Biochemist: The target is a BLUF domain-containing protein from Paracoccus: MTSEHGPEDGLTHFLYRSNARANFTAEDLRTIVAEARNRNSSCGVTGCLHFEDGLFFQWLEGPKIALDMIIALIRNDPRHEDMTDLSYGPLTARRFADWSMRATDRHRASLLDWFASNQVSTIDRIAYAGSVSAFLVAISV

The starting design is an 80-residue minibinder: RRSRAELAARLEELERRVEEQREAEAAEARRRGVRGGSEGLSPEAFERQRQLMAEFLEVARELGEEDRARRALRPWLIFV

In silico complex, binder last:
């Protein structure tokens, strides 16, 4: 009897925040985005990268094995520091399915303005992560 | 409509308040870290913080000083 489904197809998400290095440039950002798009498309990962005022906010989603490999690469990337994991776990449906990497910055939309317009807990990790992820989804439509 | 001089004075005051709040939050985080517990801001304190951010950005934009306000507020984009 054959299995009706493959357990290795589980969809997983990861959300993090980090600081760009002090000498980070717009050209560096374009390079990161191009690398992310190439890498992600080859392994079924989709997501959104938002850059604002020297800070990165990134949502990634895809097969767990591919995602975990990409997370390891991100942790060792010298172009950012002070990485903080905000959320990780199973995901029932992709939020950025059409994007190997959606790239946004504050000229598209501002997370700071989002916080100034909404009451956001900066003490509760779950509430903070929820607000950041809602922002990333809202600006990707 | 407030004059440019009134807006500039307000911007300085709002910047002071932002810096004071950041310093207070940093001091509180160090105390919580030593004791291990955490306690959230009251709903009223969160609303005051939101209003401070909103007014600071508004006044700064009117004066063409948005980058200054964003530098001062940047730590509040970081999870505390």
């Amino acid at each position: 009897m054959t299995s009706e489904h493959g357990p290795e197809d589980g969809l997983t998400h990861f959300l993090y925040r980090s600081n760009a290095r002090a000498n980070f440039t717009a050209e560096d950002l374009r390079t990161i985005v191009a690398e992310a798009r190439n890498r992600n498309s080859s392994c079924g990962v989709t997501g959104c990268l938002h850059f604002e005022d020297g800070l990165f906010f990134q949502w990634l989603e895809g097969p767990k094995i591919a995602l975990d490999m990409i997370i390891a690469l991100i942790r060792n990337d010298p172009r950012h520091e002070d990485m903080t994991d905000l959320s990780y776990g199973p995901l029932t449906a992709r939020r950025f399915a059409d994007w190997s990497m959606r790239a946004t910055d504050r000229h598209r939309a501002s997370l700071l303005d989002w916080f100034a317009s909404n009451q956001v807990s900066t003490i509760d990790r779950i509430a903070y992560a929820g607000s950041v992820s809602a922002f990333l989804v809202a600006i990707s439509v | 409509r407030r004059s440019r001089a009134e807006l500039a004075a307000r911007l300085e005051e709002l910047e002071r308040r932002v810096e004071e709040q950041r310093e207070a939050e940093a001091a509180e985080a160090r105390r919580r870290g030593v004791r291990g517990g955490s306690e959230g801001l009251s709903p009223e304190a969160f609303e005051r913080q939101r209003q401070l951010m909103a007014e600071f950005l508004e006044v700064a934009r009117e004066l063409g000083e948005e980058d200054r306000a964003r530098r001062a507020l940047r730590p509040w984009l970081i999870f505390v």

Where do they meet?

Structural biologist: The binder's second and third helices and its tail cover a hydrophobic patch formed by target Leu55, Leu111, Leu112 and Phe115. Around it lie the target's charged Glu52, Asp53, Arg106 and Asp113, and its loop from Gln119 to Asp124. All structures and outcomes here are computed, so experiments might show something different.

Biochemist: Are binder edits Leu73Thr and Val80Gln tolerated together?

Structural biologist: No, predicted affinity falls sharply. Leu73, in the third helix, rests on target Leu112, while the terminal Val80 only grazes target Thr122. The edited binder cannot be placed reliably on the target, and this design alone cannot separate the edits.

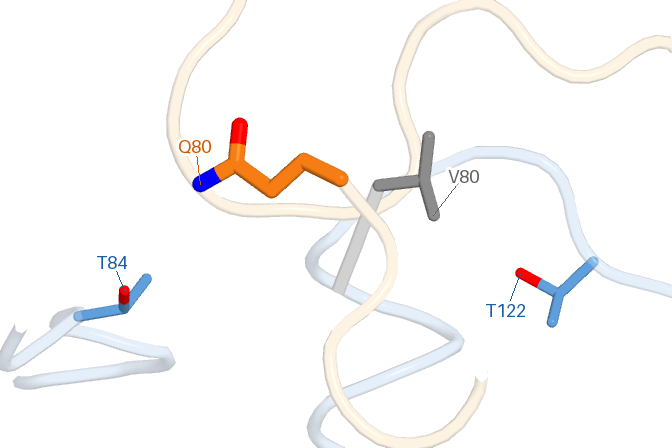
Val80Gln is shown with target Thr84 and Thr122, the old side chain in gray, the new in orange and target residues in blue. Throughout, dashed lines are the polar contacts of just the one model drawn; a bond that most other predictions lack is treated as absent in the text.

Biochemist: Does Arg50Lys bind better or worse than the running best?

Structural biologist: Worse; modelled binding drops. In the second helix, Arg50 touches target Ala116 and Asn118 and hydrogen-bonds to the Ala116 backbone. Lysine keeps only the Ala116 packing, suggesting that positive charge alone cannot replace arginine's broad guanidinium group.

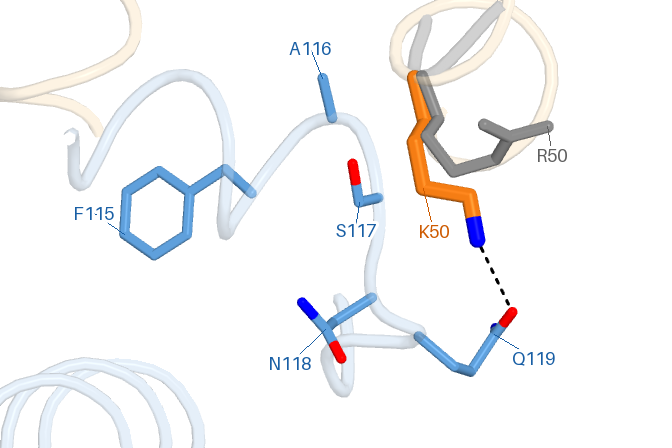
Arg50Lys is shown with target Phe115 through Gln119.

Biochemist: How would you characterise Ile78Thr?

Structural biologist: Neutral: predicted binding is about the same. This tail residue still lies against target Arg17 and Leu55, and a new backbone hydrogen bond to Arg17 brings no evident benefit. Isoleucine stays.

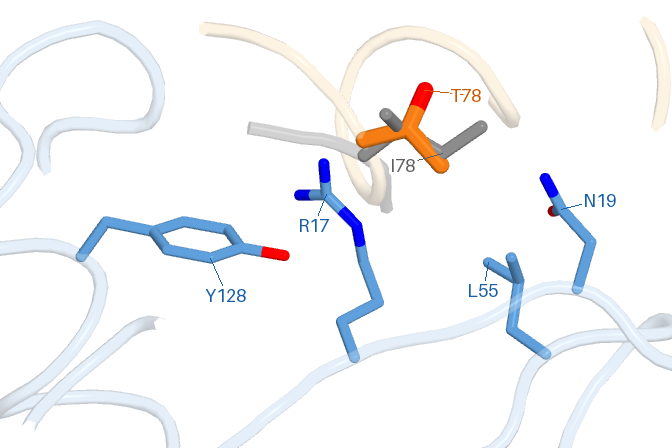
Ile78Thr is shown with target Arg17, Asn19, Leu55 and Tyr128.

Biochemist: Can the binder take Phe46Ser with Ala54Pro without losing affinity?

Structural biologist: No, computed affinity drops. Phe46 lies against target Ser121 and Ile123, whereas serine meets Gln119. Proline keeps alanine's contact with target Ala116, but despite gains elsewhere, binder Arg50 and Met53 lose target Ala116 and Phe115, respectively. The lost ring, a proline straining the second helix, or both could be responsible.

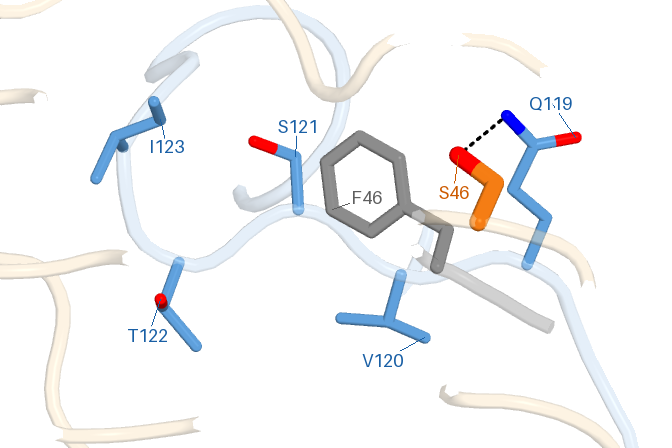
Phe46Ser is shown with target Gln119 through Ile123.

Biochemist: If I order Leu77Trp, should I expect better or worse binding?

Structural biologist: Worse, by the prediction. Leu77, ending the third helix, nestles among target Leu55, Leu111, Leu112 and Phe115. Tryptophan keeps these and reaches target Glu52 and Phe57 too, so its bulk may fit less comfortably despite touching more.

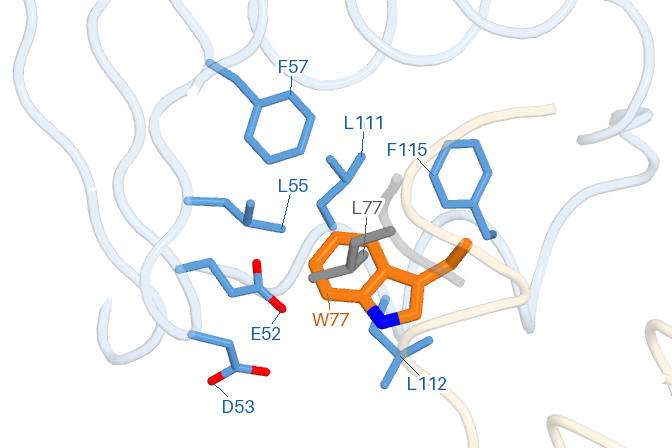
Leu77Trp is shown with target Glu52, Leu55, Phe57, Leu111, Leu112 and Phe115.

Biochemist: What is the effect of Arg70Tyr?

Structural biologist: Unfavourable: predicted binding suffers. From the third helix, Arg70 forms salt bridges with target Glu52, Asp53 and Asp113. Tyrosine hydrogen-bonds to Asp113 and removes a like charge beside target Arg106, but that apparently cannot repay the lost bridges.

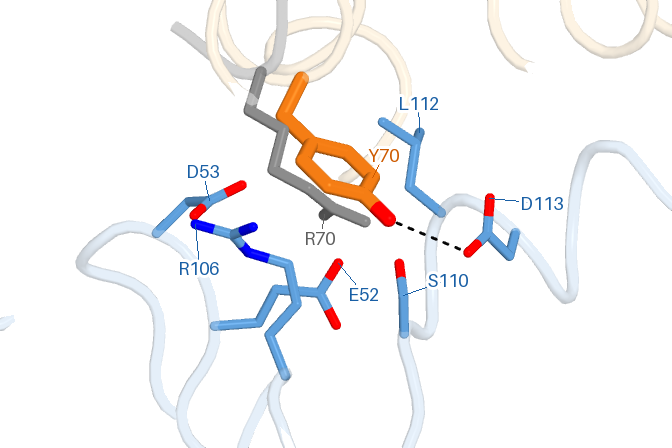
Arg70Tyr is shown with target Glu52, Asp53, Arg106 and Asp113.

Biochemist: Is Val80Gln tolerated on its own?

Structural biologist: Yes, and predicted affinity even improves, making this the running best. A glancing contact with target Thr122 becomes a hydrogen bond between backbones, so the side chain's role may be indirect. Binder Arg50 also gains target Ser117, and binder Phe79 gains target Leu86. This points to Leu73Thr, with its smaller, polar side chain, as the likely problem in the earlier pair.

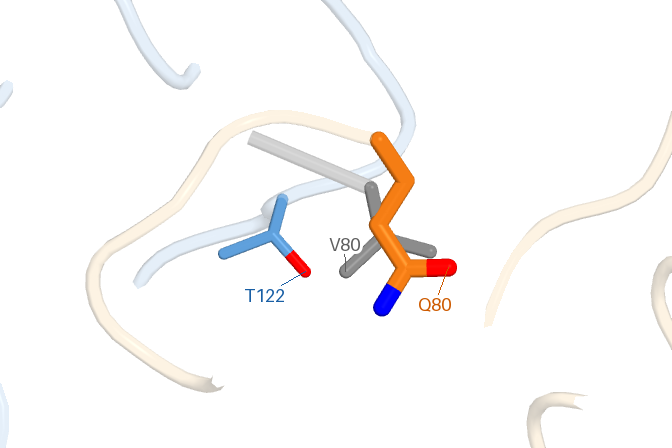
Val80Gln is shown with target Thr122.

Biochemist: I'm deciding whether to order the Arg32Ala variant. How does it compare with the running best?

Structural biologist: It is predicted to bind about as well. This first-helix position has no persistent target contact with either side chain, and arginine stays.

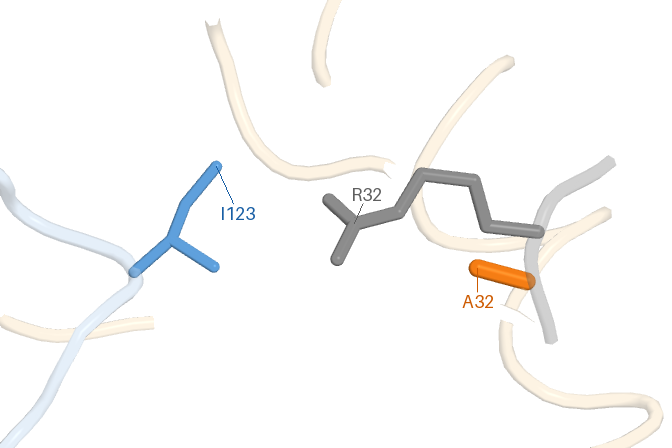
Arg32Ala is shown with target Ile123.

Biochemist: Characterise Arg70Asn combined with Leu77Val.

Structural biologist: Very unfavourable: modelled binding suffers badly, and no dependable bound arrangement emerges. Asparagine lacks the charge that Arg70 offers the target's acidic residues, and valine has less reach into the hydrophobic patch than Leu77. Either or both could matter.

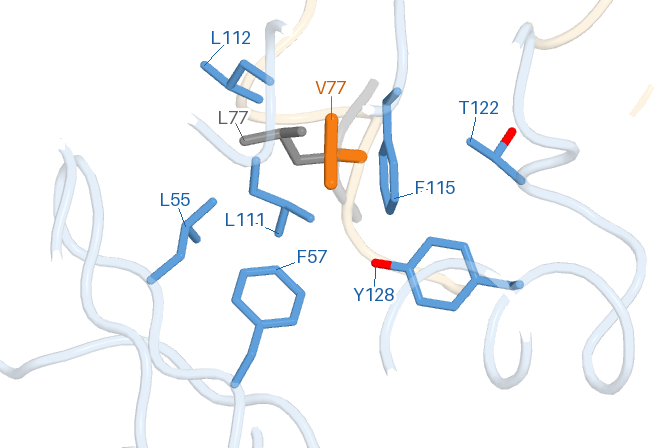
Leu77Val is shown with target Leu55, Leu111, Leu112 and Phe115.

Biochemist: Is affinity retained when Leu77Val comes with Ile78Trp?

Structural biologist: No, the predicted loss is large. Valine keeps target Leu112 and Phe115 but loses Leu55, Leu111 and the backbone hydrogen bond to Tyr128. The binder shifts, and position 78, formerly against target Arg17 and Leu55, puts its tryptophan into the patch Leu77 occupied. That seems a poor substitute, though neither edit is isolated.

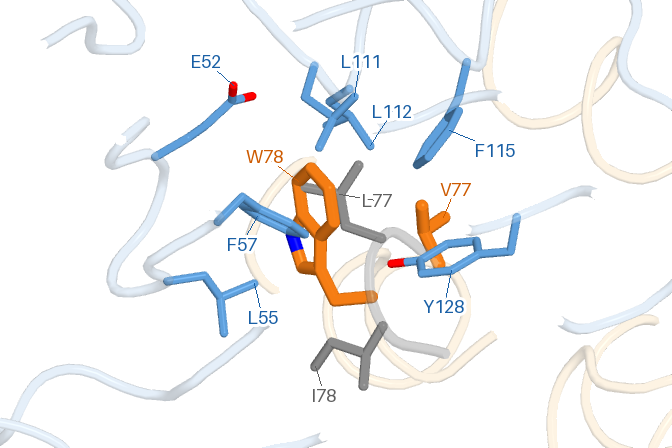
Ile78Trp and Leu77Val are shown with target Leu55, Leu111, Leu112, Phe115 and Tyr128.

Biochemist: Would Glu39His bind better or worse than the running best?

Structural biologist: Neither; expected binding hardly changes. This binder loop glutamate only brushes target Ile123, and histidine makes no lasting contact. The edit is not kept.

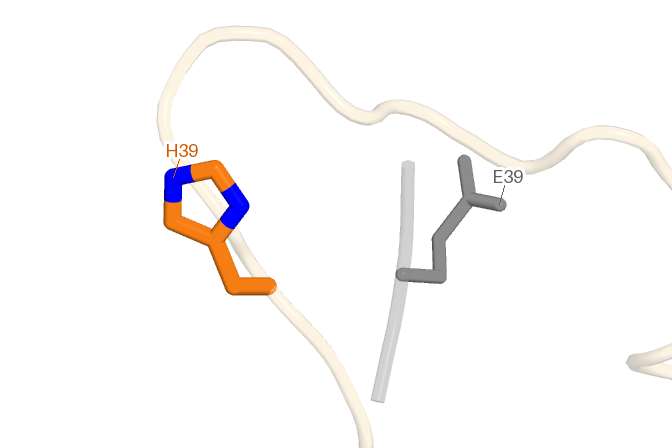
Glu39His is shown with the old binder overlaid on the new pose and no target residue near enough to draw.

Biochemist: What does Leu57Glu do to binding?

Structural biologist: It is strongly unfavourable in the prediction. Leu57, in the second helix, covers target Leu112. Glutamate instead forms a salt bridge with target Arg106 while approaching the negative Asp113. The binder shifts, and its Glu47 and Arg50 lose their hydrogen bonds to the target. A negative charge probably suits this nonpolar spot badly.

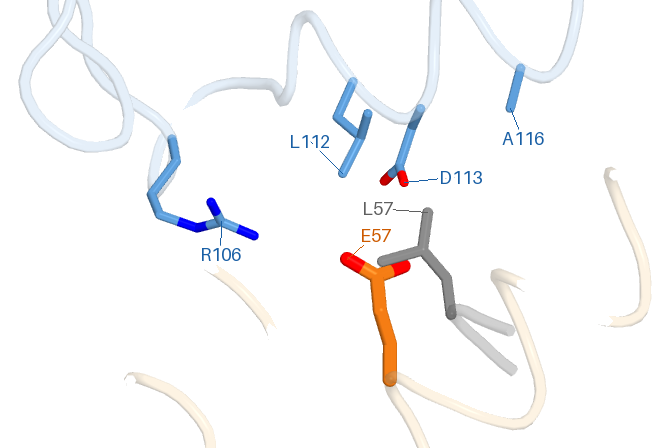
Leu57Glu is shown with target Arg106, Leu112, Asp113 and Ala116.

Biochemist: Are Phe46Leu and Asp67Glu tolerated together?

Structural biologist: Yes, and computed affinity improves, so both join Val80Gln in the running best. Leucine touches target Gln119 and Ser121, just as phenylalanine does in the previous best. In the third helix, the longer glutamate preserves the salt bridge to target Arg106, though it nears the like-charged Asp53. These contacts don't explain the gain, and neither edit can be credited alone.

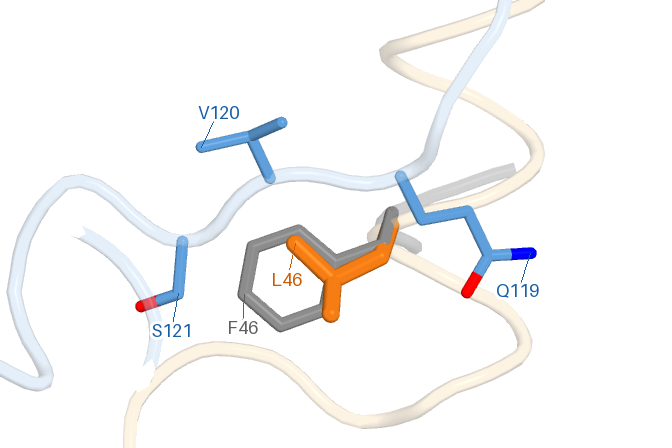
Phe46Leu is shown with target Gln119, Val120 and Ser121.

Biochemist: Would a design with Arg74Val and Gln80Leu hold the target more or less tightly?

Structural biologist: Binding is predicted to be about the same, so neither edit is kept. Valine, in the third helix, loses arginine's hydrogen bond to the target's Asp53 backbone but still touches Leu55. Leu80 retains the backbone hydrogen bond with target Thr122, which evidently does not require glutamine.

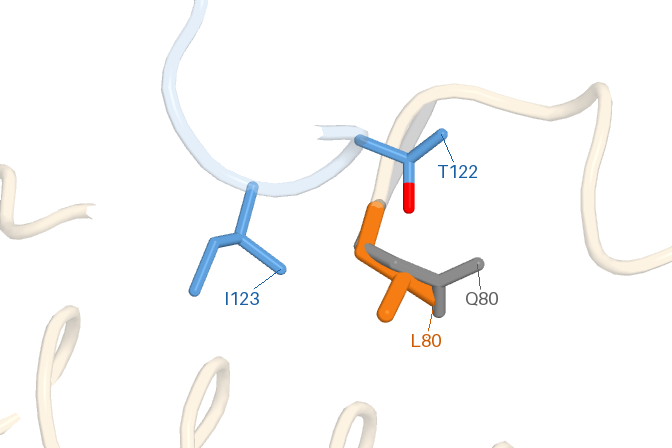
Gln80Leu is shown with target Thr122 and Ile123.

Biochemist: How would you describe the effect of Ala45Met?

Structural biologist: Favourable: predicted binding improves, and this becomes the running best. Neither residue at this second-helix position contacts the target consistently, so the effect may be indirect. Among nearby rearrangements, binder Leu41 meets target Ile123 and binder Gln49 hydrogen-bonds to the target's Val120 backbone, while binder Leu46 leaves target Gln119.

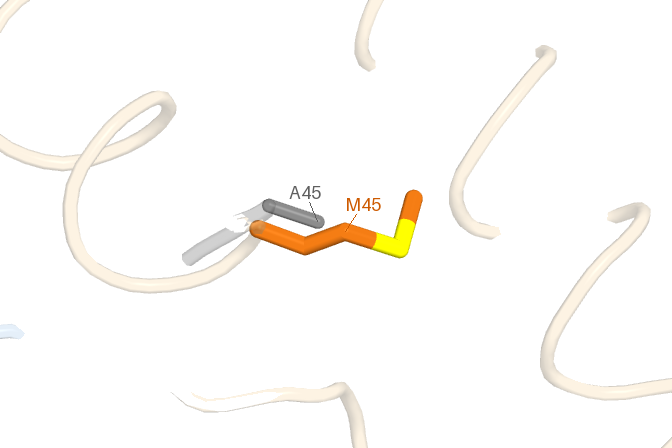
Ala45Met is shown with no target residue near enough to draw.

Biochemist: Is Phe79Val tolerated without loss of affinity?

Structural biologist: Yes, with modelled affinity essentially unchanged, and phenylalanine stays. In the tail, its ring spans target Leu86, Thr122 through Arg125, and Tyr128; valine keeps only Arg125 and Tyr128. A new backbone hydrogen bond from binder Gln80 to target Arg125 may compensate.

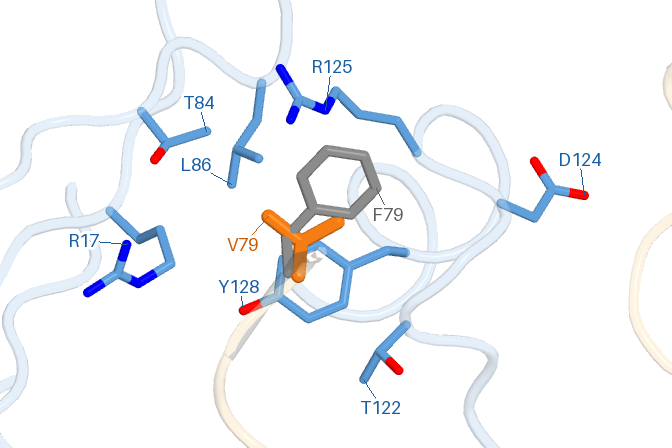
Phe79Val is shown with target Leu86, Thr122, Asp124, Arg125 and Tyr128.

Biochemist: Which design is best overall?

Structural biologist: The one carrying Ala45Met, Phe46Leu, Asp67Glu and Val80Gln, predicted to bind far better than the start: RRSRAELAARLEELERRVEEQREAEAAEARRRGVRGGSEGLSPEMLERQRQLMAEFLEVARELGEEERARRALRPWLIFQ

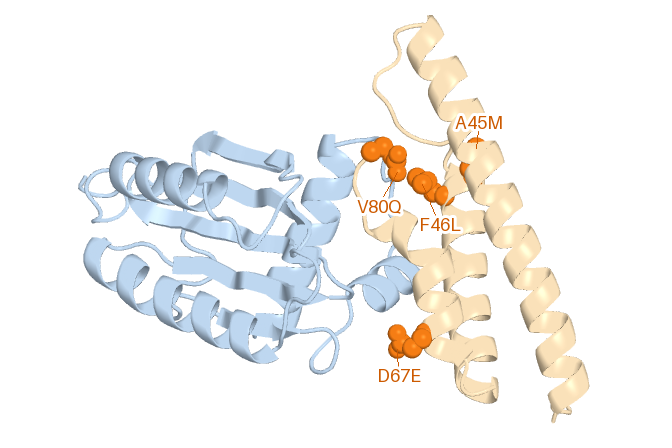
The final complex is shown with the target pale blue, the binder pale orange and side chains that differ from the start as orange spheres.

Biochemist: So what does this target want from a binder?

Structural biologist: The predictions favor leucines at binder positions 57, 73 and 77, covering the patch around target Leu112. They favor arginine at 70 for the target's acidic cluster and at 50 for its Ala116 backbone. At the edges, they prefer methionine at 45, leucine at 46 together with glutamate at 67, and a residue at 80 whose backbone pairs with target Thr122. Binder positions 32, 39, 74, 78 and 79 appear more forgiving.

They argue against glutamate at 57, lysine at 50, tyrosine at 70 and tryptophan at 77. Threonine at 73, valine at 77 and serine at 46 with proline at 54 also look worth avoiding, though that evidence comes from paired edits.